# Side-chain choices in a minibinder against a glyoxalase-family protein

The target was a Bacteroidota protein of the glyoxalase/bleomycin resistance protein/dioxygenase superfamily, or possibly one domain of it: MRNYLGRIVLLVEDYEKSANFYEKNFGFTRFFDVTTDVGQRFLHIGSKPSDSLGIWFLKADTKKQRERVGNQTAEQPTMVIYTQELETLYERLKNNNVRFKTDVIKTPEYSFFHCFDLDGNEIIVTELQ

The starting binder had 77 residues: STPEQQARLRAILEAMKALNPKIADVQRKLAAARAKPNKSPADEQEVDSLEDRLNELKQQMAVPNLALEELLGEMAQ

Predicted structure:
Amino acid sequence: MRNYLGRIVLLVEDYEKSANFYEKNFGFTRFFDVTTDVGQRFLHIGSKPSDSLGIWFLKADTKKQRERVGNQTAEQPTMVIYTQELETLYERLKNNNVRFKTDVIKTPEYSFFHCFDLDGNEIIVTELQ
Amino acid sequence: STPEQQARLRAILEAMKALNPKIADVQRKLAAARAKPNKSPADEQEVDSLEDRLNELKQQMAVPNLALEELLGEMAQ
């Protein structure tokens, strides 16, 4: 089977600020960054350029799009990010003044927290063994 | 790059070239529609319609750009 998720779209206010947020806090890298002759920018980021799911940033340019920035999922989480070093990542985000919805929550099976990206998209960060 | 990769690049660039003037035309019309003062409901509808048309064209432009990303990734291998 050759079906796989390639890119998911995230509405943003600002391309560079959003890319910097994910690069600085989650170690993501830019897979693709081109601007057409008519000024349309294609900016994709993620954790592994060649083989991984990436985020395709889409700058909100219309009224309909602006109304959904930070709220594409009707106040539900927008994405889940997995990490092997949850406490280290939590401290990095805290030191970078990232806005948190929760502190670290621990259960016998897993640990996680909820935070927000620059535009207010809710992210669940989860450590799995 | 291989001859096959060069042919794919040419096809991608041709698809983008065909879309550029259409997008530029709608961008110009939209800028003018947005600049109108004291917009009537008809003026607001014109902005909405032009925004919808621009989004359609930008979505069409996305396809050759996704193909470009894939091709550039192959060429960097």

The site combined strand residues of the target, including R7, F32, T36, Q40, F42, H44 and W56, with the loop residue V38 and a polar stretch from D61 to R66. On binder helix 1, N20, I23 and Q27 met target V38, while R34 hydrogen-bonded to the backbone of target D61. Binder helix 2 ran from the polar stretch across the strands, its K58 forming a salt bridge with target D61.

All complexes were modelled, so the contacts and binding outcomes below are predictions rather than measurements. Each mutant was made from, and compared with, the best design so far, called the incumbent.

## 1. N55->E

For the binder swap N55->E, the predicted outcome was a gain of affinity. On helix 2, asparagine had only grazed target T62 and Q65. Glutamate rested against T62 and hydrogen-bonded to Q65, probably because its extra methylene brought an acceptor within reach. This mutant became the incumbent.

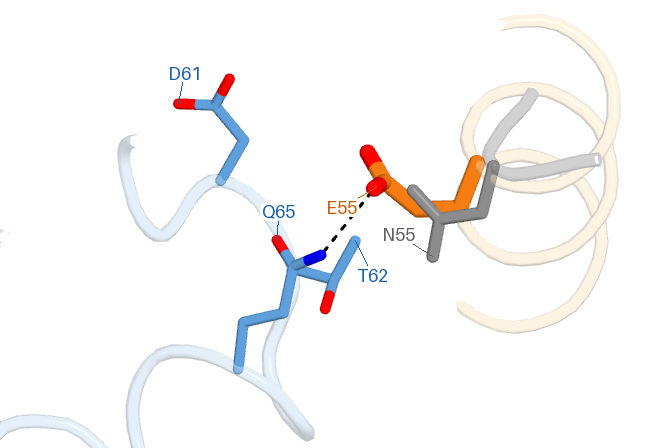
N55->E beside target D61, T62 and Q65, with the old side chain in gray, the new one in orange and target residues in blue. The close-ups each come from a single predicted structure, whose polar contacts are dashed; the text counts only contacts that most of the models share.

## 2. L13->Y

Compared with the incumbent, the binder carrying L13->Y showed a predicted gain in affinity. Neither side chain at this helix 1 position made a lasting contact with the target, so the contacts did not explain the gain. Y13 was carried forward alongside E55.

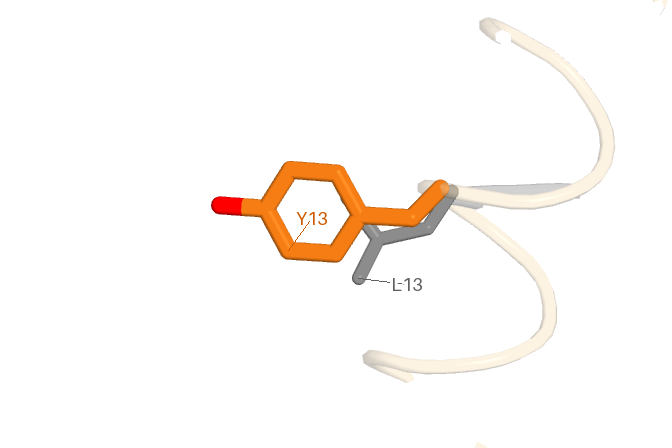
L13->Y, with no target residue near enough to draw.

## 3. D52->F

Our model suggested that D52->F severely hindered recognition of the target. The helix 2 aspartate had formed a salt bridge with target K64, and the mutant could not be placed reliably on the target. A bulky, uncharged ring was presumably a poor partner for the lysine's charge. D52 stayed.

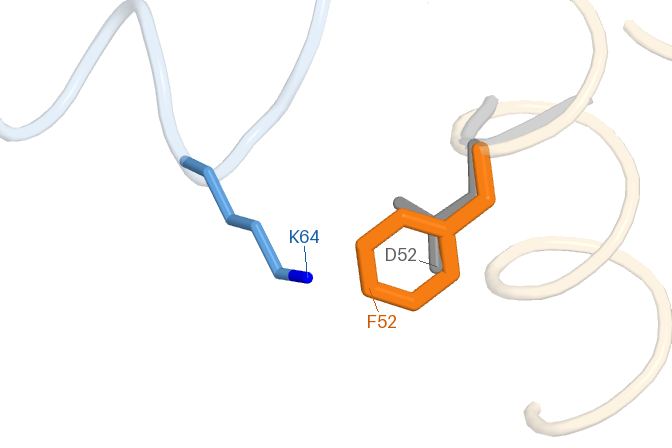
D52->F near target K64, with the mutant laid onto the earlier design's pose.

## 4. A62->F

For A62->F, the predicted outcome was a large loss of affinity. Alanine on helix 2 lay against target F42 and W56, and so did phenylalanine. The unchanged partners offered no direct explanation, although a methyl group may have let the helix settle there more comfortably than a ring did. A62 was kept.

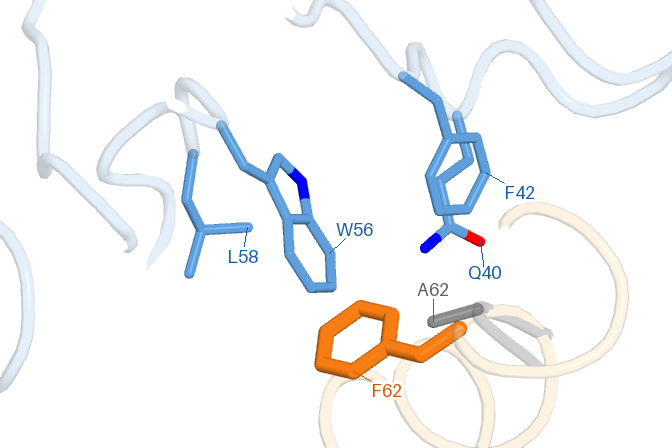
A62->F among target Q40, F42, W56 and L58.

## 5. M61->A

Relative to the incumbent, the binder carrying M61->A lost predicted affinity. Methionine had reached from helix 2 to target T36, Q40 and F42, whereas alanine only brushed the last two. Elsewhere, binder A62 lost contact with target F42, binder E55 approached the like charge of target D61, and binder L72 gained contact with target F32. The lost packing probably outweighed that one addition, and the swap was dropped.

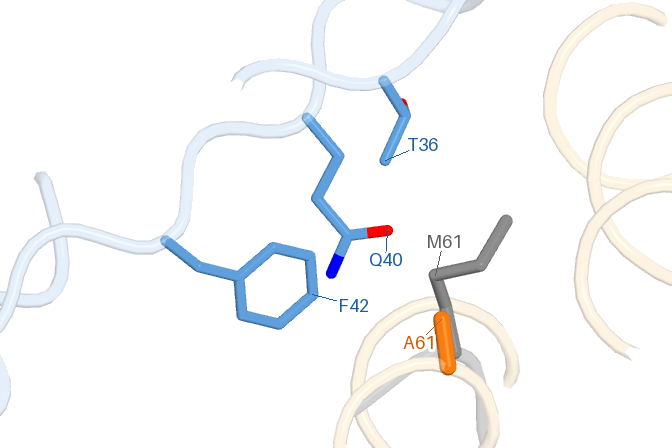
M61->A beside target T36, Q40 and F42.

## 6. E69->W

The model indicated that E69->W greatly impaired recognition. This helix 2 glutamate had formed a salt bridge with target R7, lain against target F32 and H44, and hydrogen-bonded to H44. The mutant had no dependable binding arrangement. Tryptophan offers ample surface but presumably could not replace the carboxylate's polar interactions. E69 remained.

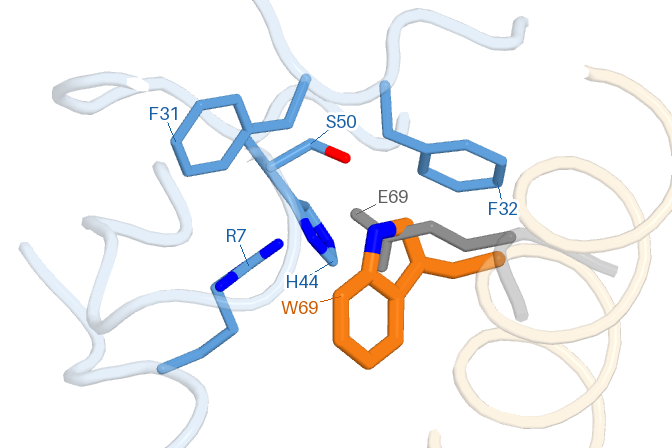
E69->W with target R7, F31, F32, H44 and S50.

## 7. I23->S

The prediction for I23->S was a large loss of affinity. Isoleucine on helix 1 had rested against target V38, and with serine the complex became uncertain. A small hydroxyl side chain covers a valine poorly, so this nonpolar contact may have helped anchor helix 1 to the loop. I23 was retained.

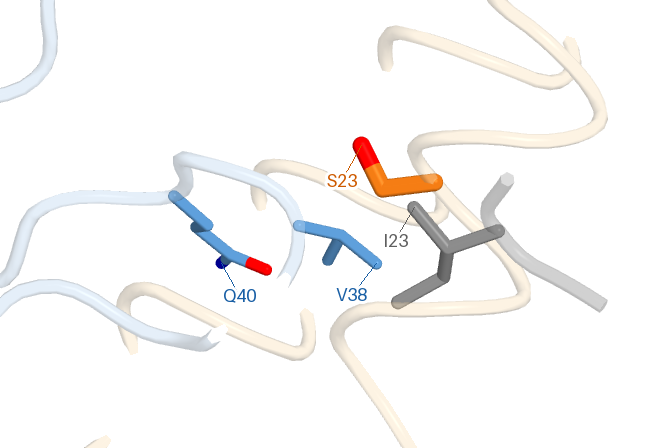
I23->S near target V38 and Q40, with the mutant laid onto the earlier design's pose.

## 8. M61->H

Against the incumbent, the binder carrying M61->H showed a steep fall in predicted affinity. Methionine had fitted against target T36, Q40 and F42, but histidine yielded no trustworthy placement of the binder. Its rigid, polar ring probably could not follow that surface as a flexible, nonpolar chain could. The incumbent stood.

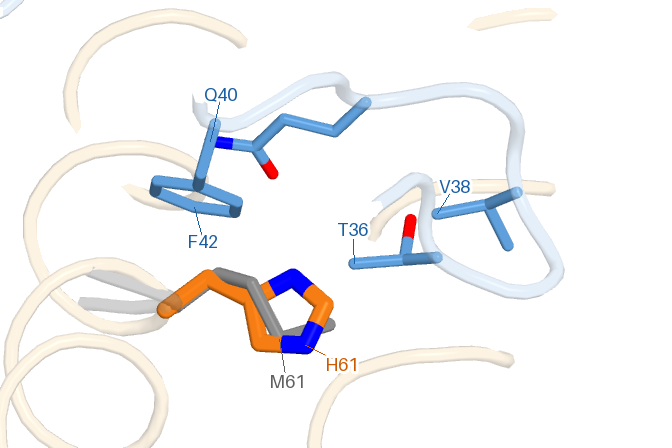
M61->H with target T36, V38, Q40 and F42.

## 9. L66->F

Our model suggested that L66->F hindered recognition. Leucine on helix 2 had only skimmed target H44 and W56, while phenylalanine pressed against both and also against target R7 and F42. These added contacts did not explain the loss, a reminder that touching more of a target need not improve a design. L66 stayed.

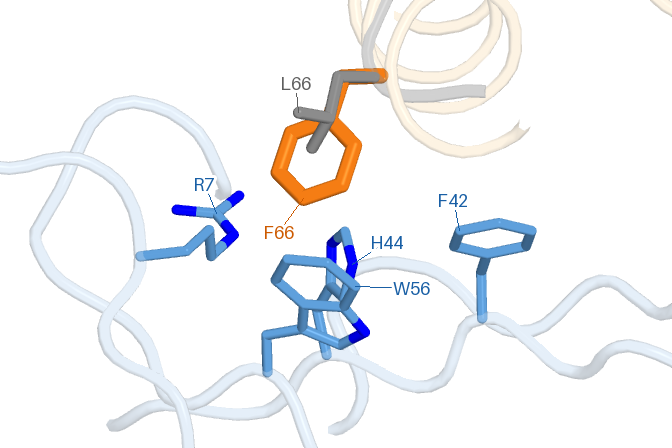
L66->F among target R7, F42, H44 and W56.

## 10. E74->K

For E74->K, the computed outcome was a large loss of affinity. Neither residue, near the end of helix 2, kept any regular contact with the target. The charge reversal might have altered longer-range electrostatics, but the contacts gave no explanation. E74 was kept.

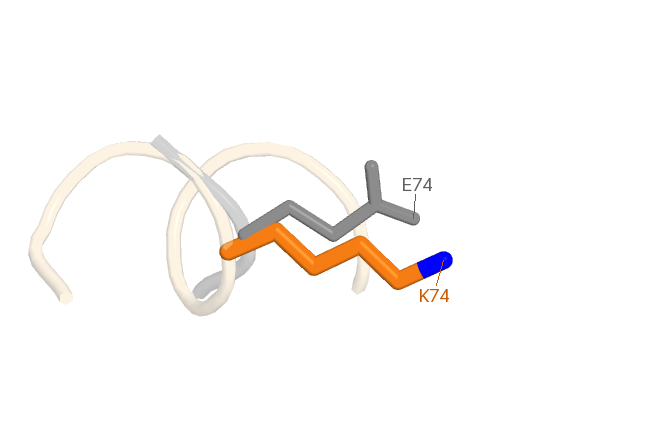
E74->K, with no target residue close enough to show.

## 11. N65->V

Compared with the incumbent, the binder carrying N65->V gained predicted affinity. Asparagine on helix 2 had lain against target F42 alone. Valine engaged both F32 and F42, and neighbouring binder L66 now settled against target W56. A compact hydrocarbon side chain probably suited these aromatic rings better than an amide, which is costly to strip of water. V65 joined Y13 and E55 in the incumbent.

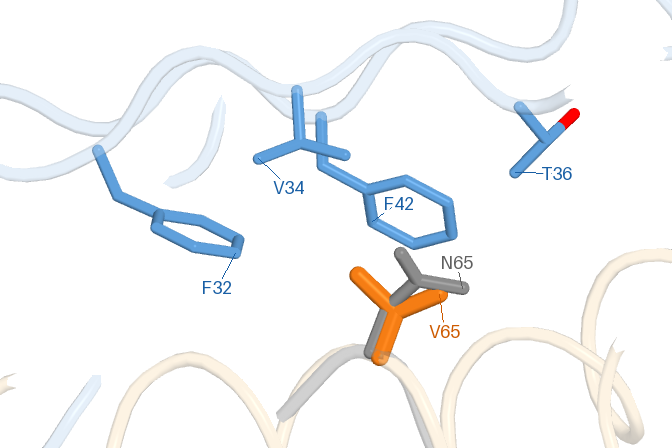
N65->V beside target F32, V34, T36 and F42.

## 12. E69->I

The model suggested that E69->I strongly hindered recognition. Isoleucine preserved the contact with target F32 but lost the salt bridge to target R7, along with the packing and hydrogen bond at target H44. Nonpolar contact alone was apparently insufficient here, and the swap was discarded.

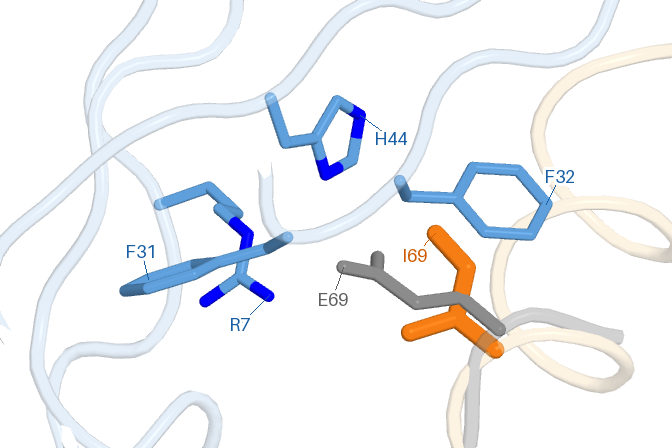
E69->I with target R7, F31, F32 and H44.

## 13. M61->K

The predicted outcome of M61->K was a large loss of affinity. Where methionine had covered target T36, Q40 and F42, lysine left the binder without a convincing position. Both side chains are long and flexible, so the likely difficulty was bringing a charge into a snug, uncharged contact. M61 remained.

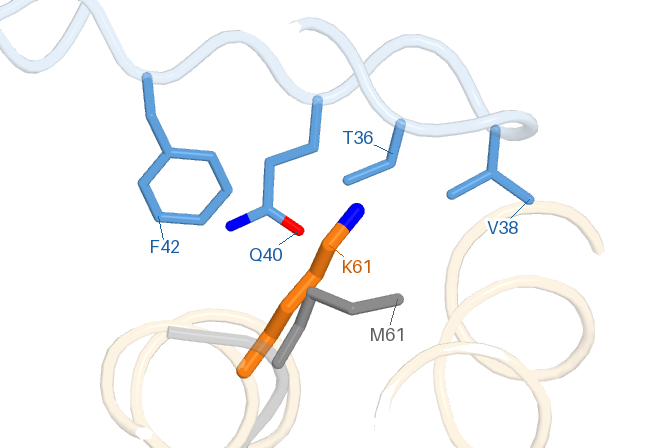
M61->K near target T36, V38, Q40 and F42, with the mutant laid onto the earlier design's pose.

## 14. L54->Q

Beside the incumbent, the binder carrying L54->Q showed essentially no change in predicted affinity. Leucine on helix 2 had no consistent target partner, whereas glutamine hydrogen-bonded to target D61. Such a bond may simply have replaced one to water, for little net benefit. The swap was not carried forward.

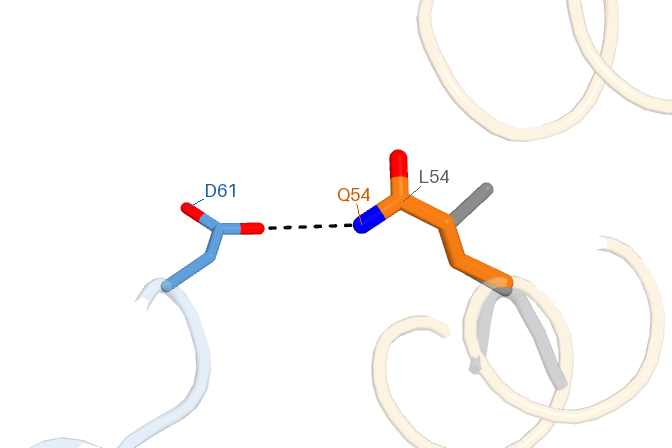
L54->Q beside target D61.

## 15. K58->E

Our model suggested that K58->E weakened recognition. Both side chains on helix 2 lay against target Q40, and the backbone hydrogen bond to it persisted. Binder E55, however, exchanged its hydrogen bond to target Q65 for one to target T62 and a salt bridge with target K64.

Lysine's initial salt bridge to target D61 was already absent in the incumbent, so breaking it could not be the cause. Extra negative charge near D61, or the rearrangement of binder E55, may have been responsible. K58 stayed.

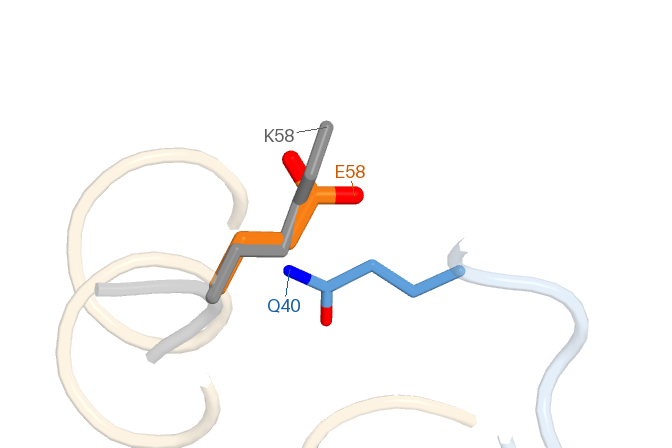
K58->E beside target Q40.

## 16. A62->W

For A62->W, the predicted outcome was a loss of affinity. Tryptophan met the same target residues as alanine, F42 and W56, so the contacts again left the cause open. Aromatic rings seemed ill suited here, but the larger tryptophan cost less than phenylalanine had, which argued against size as the whole explanation. A62 was retained.

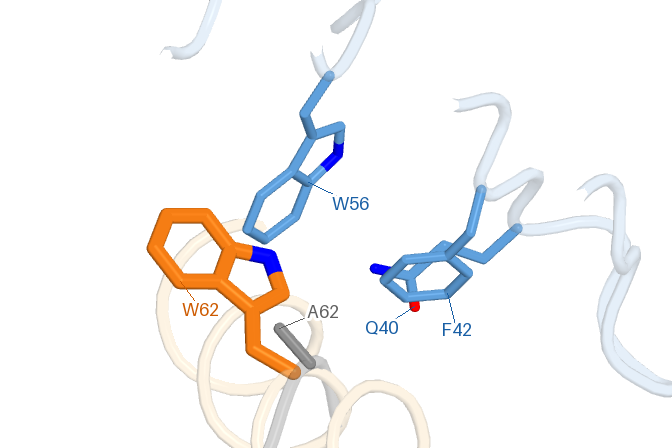
A62->W among target Q40, F42 and W56.

## 17. L72->F

Compared with the incumbent, the binder carrying L72->F had about the same predicted affinity. Leucine, late in helix 2, had scarcely reached target F32, and phenylalanine made fuller contact with it. Extra packing at this edge of the interface apparently added little. L72 was kept.

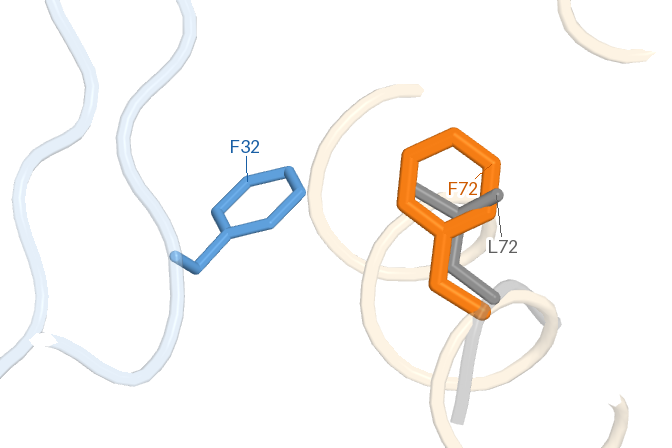
L72->F beside target F32.

## 18. E69->R

The model indicated that E69->R hindered recognition. Arginine still lay against target F32, but it lost the contacts with target H44 and put a positive charge near target R7. It also hydrogen-bonded to the backbone of target S50, which may explain why the charge reversal cost less than isoleucine or tryptophan had. E69 stayed.

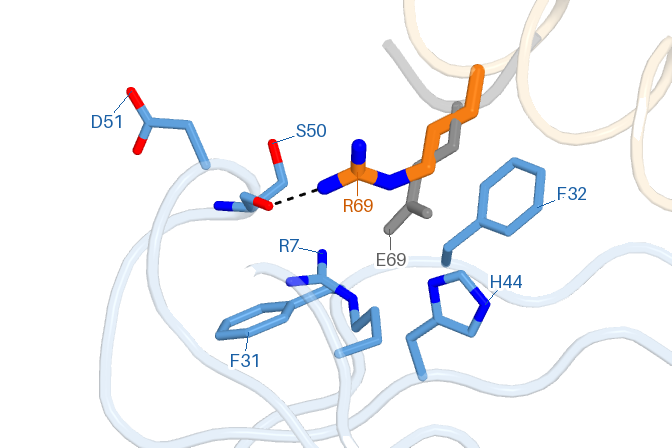
E69->R with target R7, F31, F32, H44, S50 and D51.

## What this target wanted from a binder

The best design carried L13->Y, N55->E and N65->V, and was predicted to bind far better than the start: STPEQQARLRAIYEAMKALNPKIADVQRKLAAARAKPNKSPADEQEVDSLEDRLEELKQQMAVPVLALEELLGEMAQ

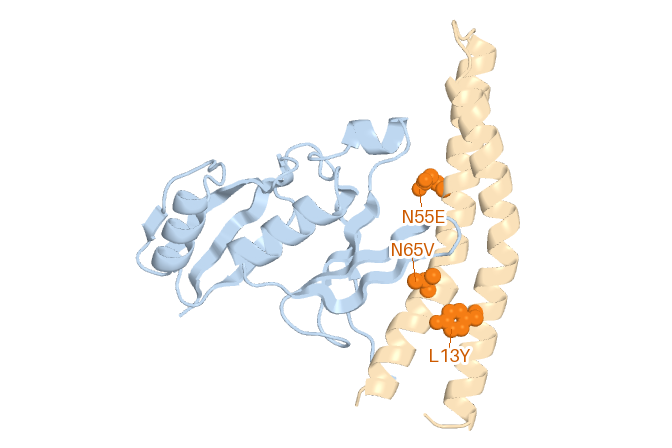
The whole final complex, with the target in pale blue, the binder in pale orange and the side chains from L13->Y, N55->E and N65->V as orange spheres.

Over the target's strands, the predictions favored nonpolar binder side chains of particular shapes: flexible M61 against T36, Q40 and F42, small A62 against F42 and W56, and compact V65 against F32 and F42. Binder L66 and L68 completed this surface, though L68 was never varied. On helix 1, hydrophobic I23 was preferred against target V38.

Around that core, the predictions favored acidic binder residues with specific target partners: D52 with K64, E55 with T62 and Q65, and E69 with R7 and H44. They also preferred lysine to glutamate at binder position 58, beside target Q40. Binder Y13 and E74 were favored for reasons the contacts did not reveal.

The predictions argued against aromatic rings at binder positions 52, 62 and 66, against shortening M61 or making it polar or charged, against serine at 23, and against giving up the carboxylate at 69 or reversing the charge at 74. Added contacts at 54 and 72 made little difference. Overall, they favored matching each patch in shape and chemistry over simply touching more of the target.